# Antibody replacements against a DUF192 domain-containing protein

The target is a DUF192 domain-containing protein: MALVPWLVRNGDVLASVETAATHRERRRGLIGRDPLDGVLRMRARSVHTFGMRVPIDVVTCVPTGASGYRVARVLTVVPRRVTRPSLTASVVFEAEAGSFRRWDVRAGDRLEVRGDD

Starting antibody, with VH and VL each numbered sequentially: VH: EVQLQESGPSLVKPSQTLSLTCSVTGDSIEKREWSWIRKFPGNKLEYMGYIIRIRPLNYHPSLKSRISITRDTSKNQHYLQLSSVTTEDTATYYCANGPPKYWGEGTLVTVSA VL: DIVLTQSPATLSVTPGDSVSLSCRASQSISDNLHWYQQKSHESPRLLIKYATELESGIPSRFSGSGSGTDFTLSINSVETEDFGMYFCQQSSTNTRTFGGGTKLEIK

This is the structural model for those sequences.
Amino acid sequence: MALVPWLVRNGDVLASVETAATHRERRRGLIGRDPLDGVLRMRARSVHTFGMRVPIDVVTCVPTGASGYRVARVLTVVPRRVTRPSLTASVVFEAEAGSFRRWDVRAGDRLEVRGDD
Amino acid sequence: EVQLQESGPSLVKPSQTLSLTCSVTGDSIEKREWSWIRKFPGNKLEYMGYIIRIRPLNYHPSLKSRISITRDTSKNQHYLQLSSVTTEDTATYYCANGPPKYWGEGTLVTVSA
Amino acid sequence: DIVLTQSPATLSVTPGDSVSLSCRASQSISDNLHWYQQKSHESPRLLIKYATELESGIPSRFSGSGSGTDFTLSINSVETEDFGMYFCQQSSTNTRTFGGGTKLEIK
């Protein structure tokens, strides 16, 4: 029913996008959420996994305009960890572990979120 | 490997609806975004819009009231409908895959009384 | 919407010359600018994506530069197969638009 934004790479549709917009949502990330079929986007320079029971995949990005992103790092973060803060990568996408590998997302990739209005 | 082919009428009368089909082989249409672009006499290109899943995006403002981009996953096709055409809609119409990296051959549509 | 202005409208050159084609955006589009070539009776072909990234299979005599509002496509030592139309296209937001084109023709 609802039209959601899509994560796209060079015209390839990778996943639906949810946005953690509030401070509470950003702090929690995927904690306590049902498994996602897509990715969770948030403004963040670091990610933590305290409260997670399983690993998650994390892609850190430098924004390139209103809807574009350049991938800085692709990580799988085990529970009870905090990533090193980034000075330039201010947006994070979180997903189930293995997701970004399946999509072959790599550092340097250009990602876009389409339909974000 | 991915192939796109436009099909539809080559001649349409003013006030009618132009309907074009893009048939895609070599990949599933739900994996990518799909675009319609036209080239006017005089070598001007217009990005008419694109579709991701079921969501059309970027309808050109001059076309917004007259354009529809849709798809049928079971047929692996996507469609352009442009209503109330005039002679100013005479152009070569292209379907394209992704950011327009792969293009169909294009089909000339003439709008004439 | 974002307007792209290409100049010159026509550029006449002799094979072997090096040329630069300009595209200017009405507002900043970061590096979300792409270049296409279209020869007579052919579909457009992507040359450069994201202002500077050469598309696979495109000869290295093509290069792109710029960011923000001013962008340039350069062709080092034009070959006879390079004559045709060149278009810029922006993808900064959900909106995508083309520039008016530059015709590269033999002098």

All structures and binding effects here are computed, and only experiments could confirm them.

## VH R32T + VL R96G

VH Arg32 forms a salt bridge with target Asp12, while VL Arg96 lies near the like charge of target Arg114. What happens without both arginines?

Prediction: The mutant ranks far lower than the start, which remains the working design. No reliable pose emerges. Threonine cannot keep the salt bridge, a plausible cost, but either replacement could be responsible.

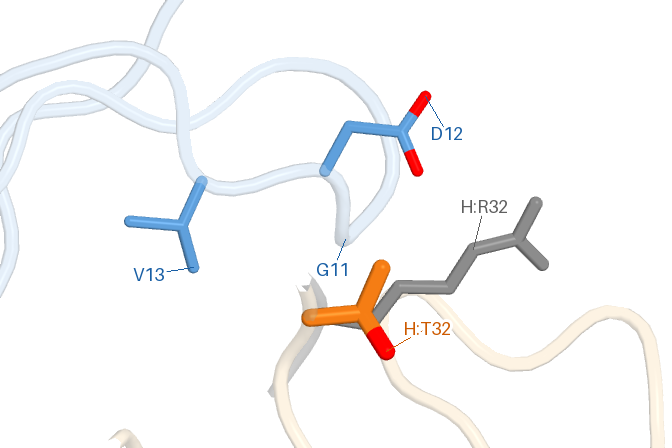
VH R32T overlaid on the earlier pose near target Asp12, with the old side chain gray, the new orange and the target blue. In every panel, a dashed line is a polar contact in that particular model; the discussion ignores those that don't recur across predictions.

## VH Y50R + VL S30R

VH Tyr50 grazes target Arg114, and VL Ser30 brushes target Thr64 and Gly65. Does arginine suit these positions?

Prediction: The calculation strongly disfavors the pair and cannot place the antibody with confidence. Repulsion from target Arg114 may contribute.

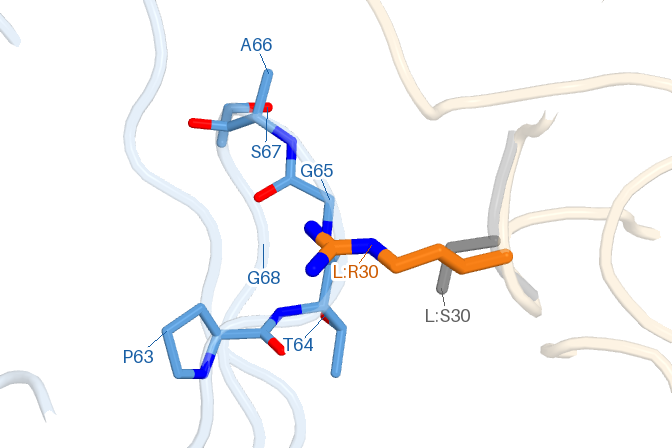
VL S30R overlaid on the earlier pose beside target Pro63 through Gly68.

## VH R53L + VL S91M

VH Arg53 rests against target Trp6, and the VL Ser91 backbone hydrogen-bonds to target Arg114. How do two hydrophobic replacements fare?

Prediction: They rank far lower. VH Leu53 still meets target Trp6, and VH Glu33 gains a salt bridge to target Arg114, but VL residues 91 through 94 each lose a hydrogen bond. Methionine's bulk may displace that loop.

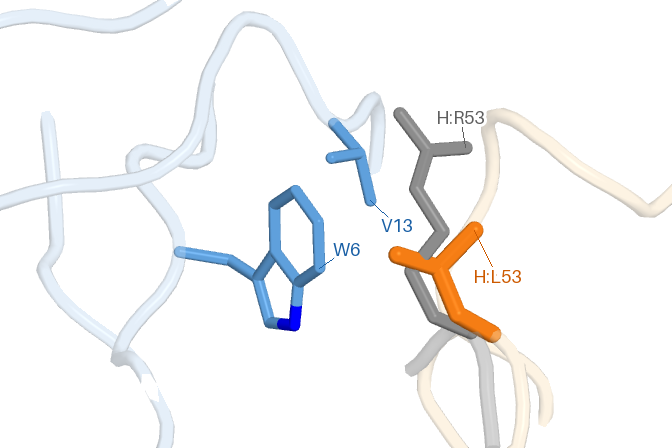
VH R53L with target Trp6 and Val13.

## VH R32N + VL Y50A

VH Arg32 pairs with target Asp12. VL Tyr50 lies against target Arg110 and hydrogen-bonds to target Glu112. Can smaller side chains serve?

Prediction: The change is predicted to be very harmful, leaving no trustworthy pose. Removing a charge and an aromatic ring probably weakens two separate patches.

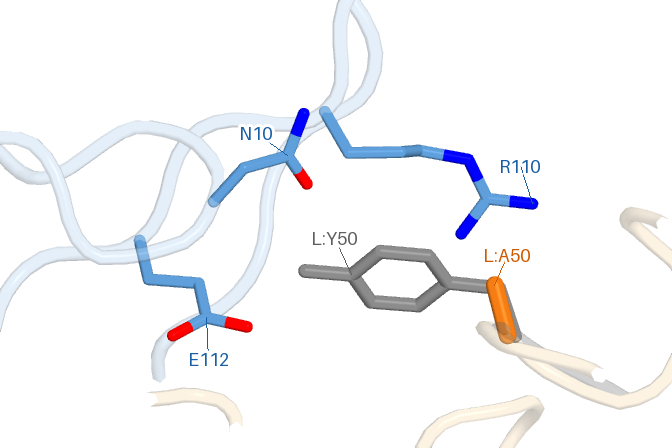
VL Y50A overlaid on the earlier pose near target Asn10, Arg110 and Glu112.

## VH R53I + VL Y50R

VH Arg53 contacts target Trp6, while VL Tyr50 engages target Arg110 and Glu112. What do isoleucine and arginine do here?

Prediction: This mutant ranks far lower, and its placement is uncertain. The new arginine might repel target Arg110, though the two effects cannot be separated.

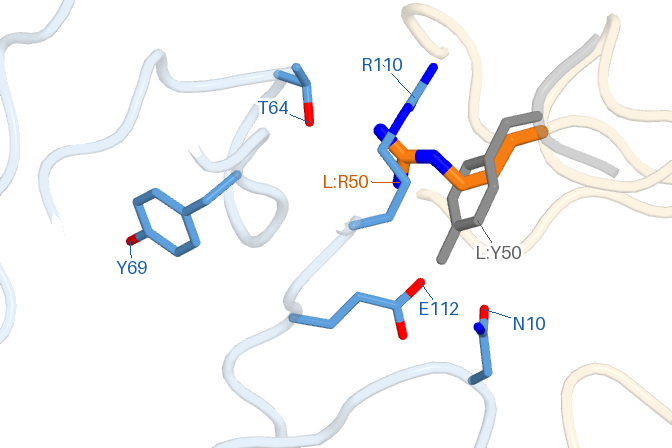
VL Y50R overlaid on the earlier pose near target Thr64, Arg110 and Glu112.

## VH I54D + VH P99L

VH Ile54 in CDR-H2 has no lasting target contact, and VH Pro99 in CDR-H3 sits against target Asn10. How do aspartate and leucine compare?

Prediction: The mutant ranks higher and becomes the working design. VH Asp54 makes no stable contact, and VH Leu99 only skims target Asn10 and Glu112, so their contacts do not explain the gain.

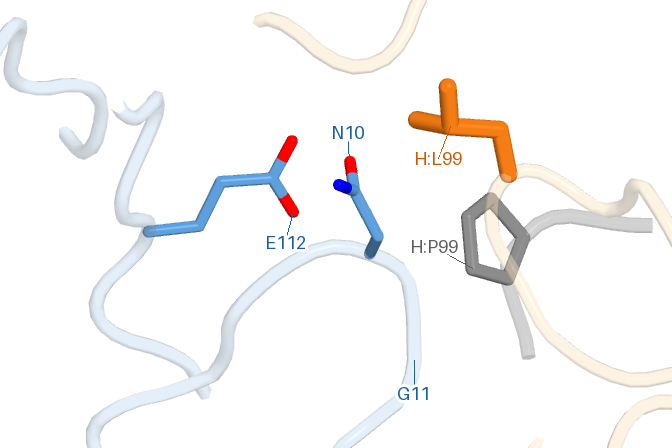
VH P99L with target Asn10, Gly11 and Glu112.

## VH G98I + VH L99F

VH Gly98 lightly touches target Asn10 and Gly11, as VH Leu99 does target Asn10 and Glu112. What does more bulk bring?

Prediction: It is strongly disfavored by the calculation. Both new residues make only glancing contact, while VL residues 91 through 93 lose backbone hydrogen bonds. A larger CDR-H3 may shift the neighboring VL loop.

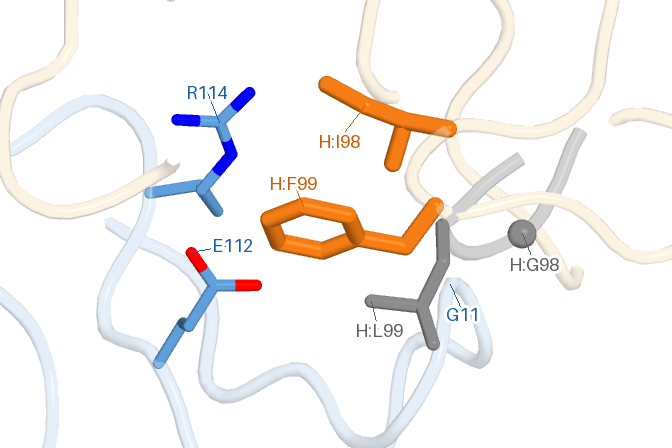
VH G98I + VH L99F near target Gly11, Glu112 and Arg114, with the earlier antibody overlaid on the new pose.

## VH L57T + VL Y50I

VH Leu57 lies against target Arg114 and Gly115, and VL Tyr50 meets target Arg110 and Glu112. Can threonine and isoleucine stand in?

Prediction: The pair ranks lower. VH Thr57 contacts target Leu3 instead, and VL Ile50 still touches target Arg110 but cannot hydrogen-bond to target Glu112. VL Glu53 also loses its salt bridge. Such losses apparently outweigh new bonds elsewhere.

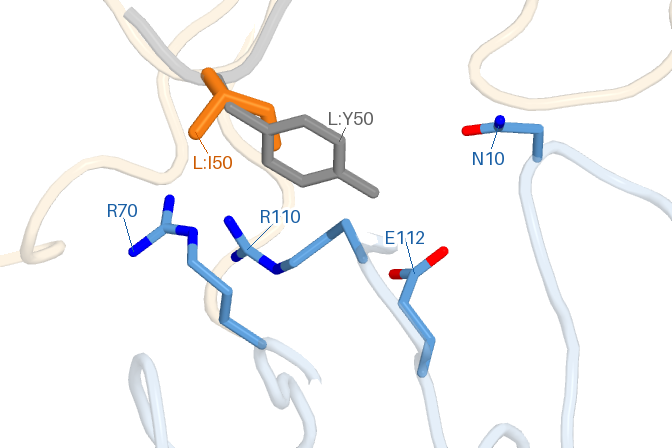
VL Y50I with target Asn10, Arg70, Arg110 and Glu112.

## VL E53H + VL R96G

VL Glu53 forms a salt bridge with target Arg110. In the working design, VL Arg96 forms another with target Glu112 while staying near target Arg114. What follows from replacing both?

Prediction: The mutant ranks far lower. VL His53 merely grazes target Arg110, and VL Gly96 has no steady partner. Losing both bridges, along with backbone bonds from VL residues 91 through 93, probably explains the drop.

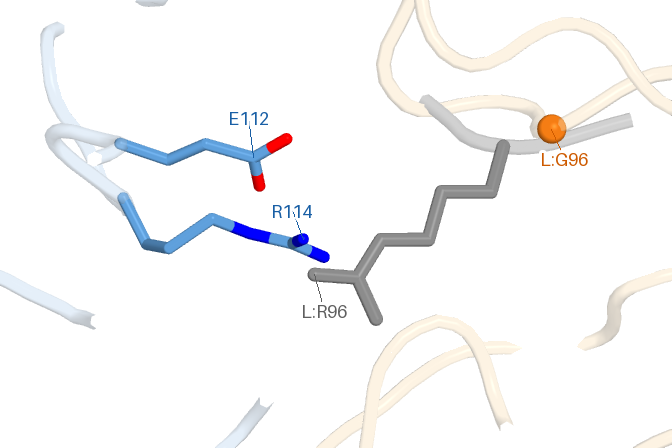
VL R96G with target Glu112 and Arg114.

## VH Y50H + VL N32G

VH Tyr50 now rests on target Arg114, and VL Asn32 hydrogen-bonds to the backbone of target Thr64. How do histidine and glycine fare?

Prediction: Together they are predicted to be harmful. VH His50 keeps the packing and adds a hydrogen bond to target Arg114, but VL Gly32 loses contact. VL Tyr50 and Ser91 also lose hydrogen bonds, suggesting a poorer VL fit.

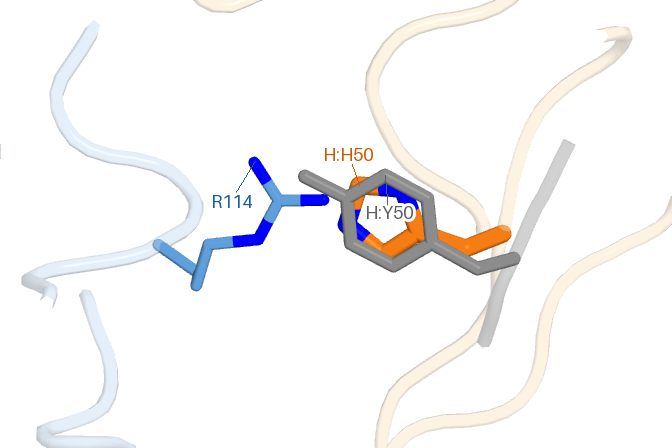
VH Y50H with target Arg114.

## VH R32K + VL S92D

VH Arg32 pairs with target Asp12, and the VL Ser92 backbone bonds to target Ser67. What do lysine and aspartate change?

Prediction: The calculation favors this mutant, and both replacements join the working design. Both old interactions survive, while VL Asp92 also nestles against target Ala66 and hydrogen-bonds to its backbone. That added loop contact may help, although lysine could contribute too.

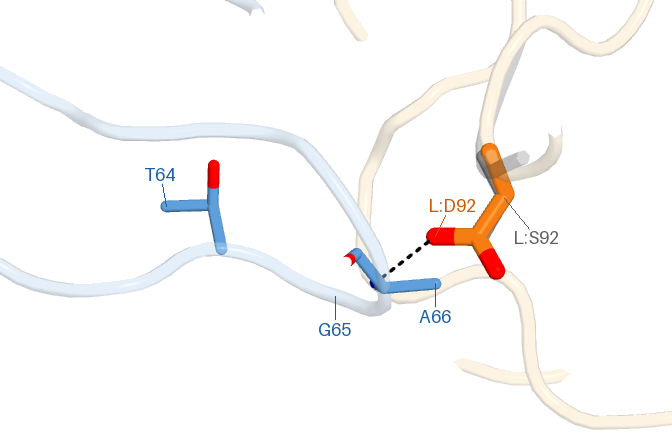
VL S92D with target Thr64, Gly65 and Ala66.

## VH E33V + VL R96H

VH Glu33 touches target Gly11, sharing a backbone hydrogen bond. VL Arg96 pairs with target Glu112 near target Arg114. Do these antibody charges matter?

Prediction: The pair is predicted to be harmless, ranking about the same, and is not kept. VH Val33 retains the old contacts and adds target Val8. VL His96 trades the salt bridge for packing and a hydrogen bond with target Arg114. Gains and losses seem to balance.

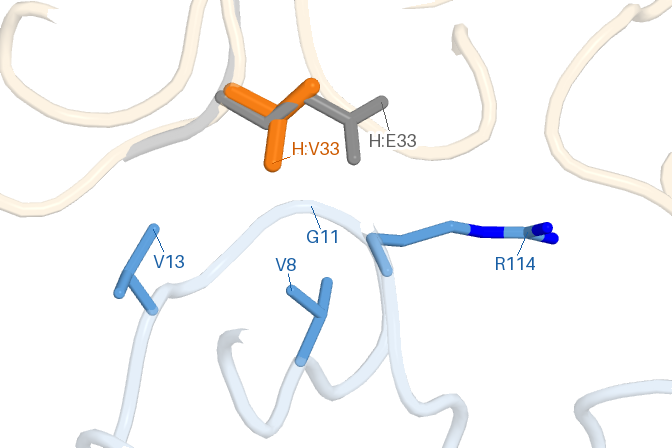
VH E33V with target Val8, Gly11, Val13 and Arg114.

## VH K32R + VL R96L

VH Lys32 and VL Arg96 form salt bridges with target Asp12 and Glu112, respectively. What if the first reverts and the second becomes hydrophobic?

Prediction: The result ranks lower. VH Arg32 keeps its bridge, but VL Leu96 only brushes target Arg114, and VH Arg55 releases target Gly115. These lost contacts may be the cost, though the reversion could also matter.

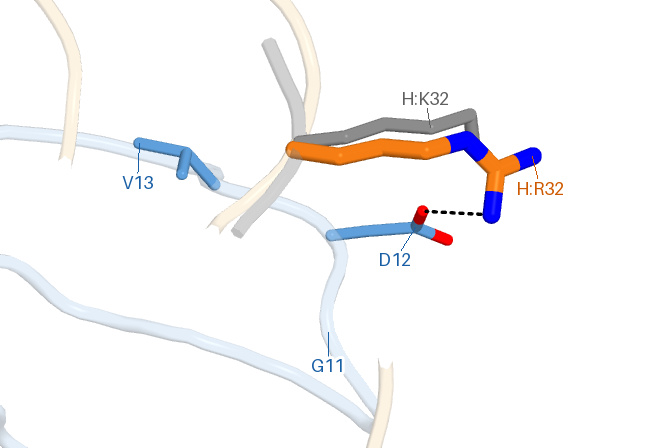
VH K32R with target Gly11, Asp12 and Val13.

## VL D31E + VL R96E

VL Asp31 pairs with target Arg110, and VL Arg96 with target Glu112, close to target Arg114. How does a longer acid fare alongside a charge reversal?

Prediction: The calculation disfavors the combination. VL Glu31 keeps its bridge and adds packing, while VL Glu96 switches to target Arg114. However, VH Arg55 and Leu57 lose contacts, so the new pairing may come at its neighbors' expense.

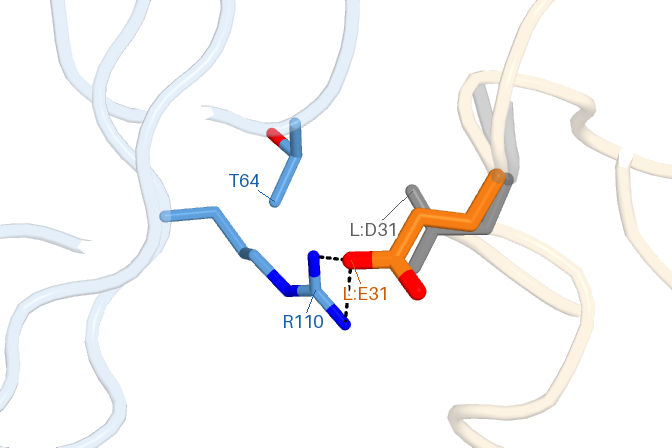
VL D31E with target Thr64 and Arg110.

## VH L99M + VL S91Q

VH Leu99 skims target Asn10 and Glu112, and the VL Ser91 backbone bonds to target Arg114. What comes of longer side chains?

Prediction: The rank is essentially unchanged, and the working design stays. VH Met99 settles against target Asn10. VL Gln91 keeps the backbone bond and adds a hydrogen bond to target Glu112. Losing the VL Arg96 salt bridge and a VH Asn97 hydrogen bond may cancel these gains.

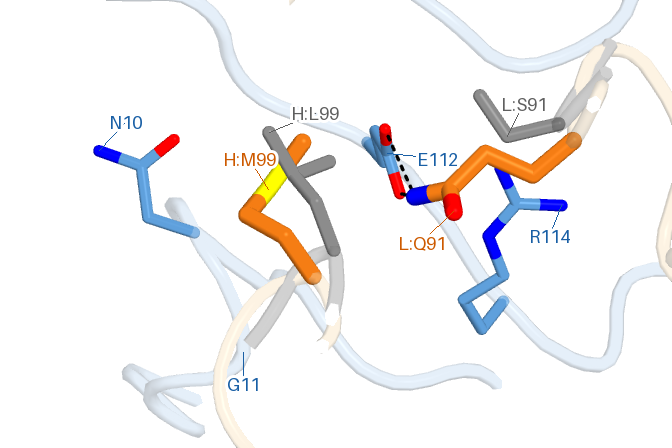
VH L99M + VL S91Q with target Asn10, Gly11, Glu112 and Arg114.

## VH Y50Q + VL S30R

VH Tyr50 rests on target Arg114, while VL Ser30 grazes target Thr64 and Gly65. Do glutamine and arginine fit?

Prediction: They rank far lower. VH Gln50 hydrogen-bonds to target Arg114 and VL Arg30 lies against target Thr64, but VL Tyr50, Ser91 and Asp92 each lose a hydrogen bond. The new contacts probably cannot compensate.

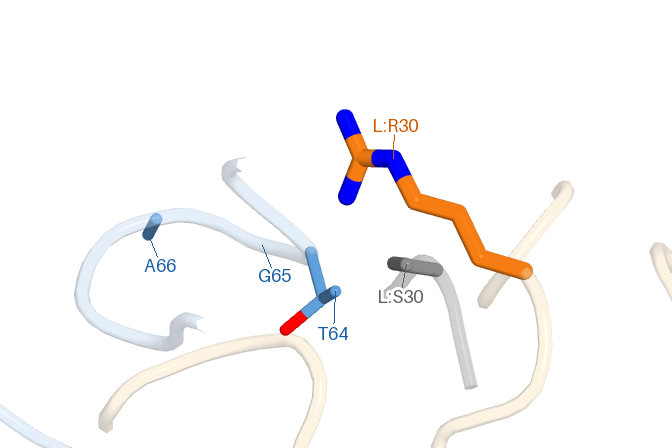
VL S30R with target Thr64, Gly65 and Ala66.

## What this target wants

The highest-ranking design carries VH R32K + VH I54D + VH P99L + VL S92D: VH: EVQLQESGPSLVKPSQTLSLTCSVTGDSIEKKEWSWIRKFPGNKLEYMGYIIRDRPLNYHPSLKSRISITRDTSKNQHYLQLSSVTTEDTATYYCANGLPKYWGEGTLVTVSA VL: DIVLTQSPATLSVTPGDSVSLSCRASQSISDNLHWYQQKSHESPRLLIKYATELESGIPSRFSGSGSGTDFTLSINSVETEDFGMYFCQQSDTNTRTFGGGTKLEIK

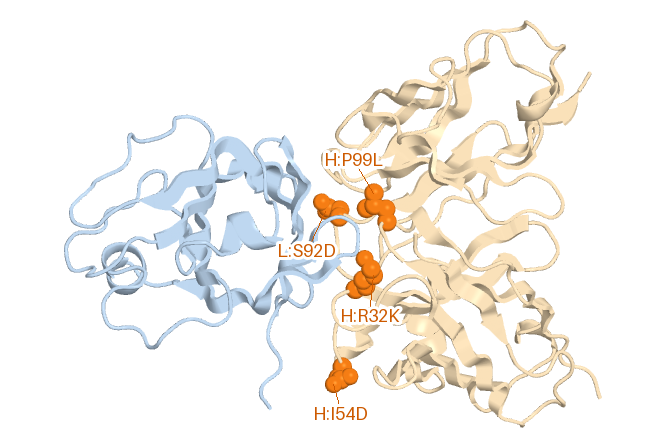
The final complex, with the target pale blue, the antibody pale orange and the replaced side chains as orange spheres.

The predictions favor a positive residue at VH 32 facing target Asp12, acids at VL 31 and 53 around target Arg110, and tyrosine at position 50 of both chains. VH Ile52, Arg53, Arg55 and Leu57 supply packing around target Trp6, Arg114 and Gly115. VL Asp92, VH Asp54 and VH Leu99 are favored too, though each arrives with a second replacement and none earns sole credit.

The favored designs also preserve backbone hydrogen bonds from VH 31 and 33 to target Val13 and Gly11, and from VL 91 through 93 to target Arg114 and Ser67. At VL 96, arginine suits target Glu112, and histidine is tolerated alongside VH Val33.

Within the pairs tried, the predictions argue against glycine, leucine or glutamate at VL 96, arginine at VL 30, and enlarging VH 98 and 99 together. They favor keeping the existing network over adding a single bond: every mutant that gains a salt bridge from VH Glu33 to target Arg114 loses other contacts and ranks lower.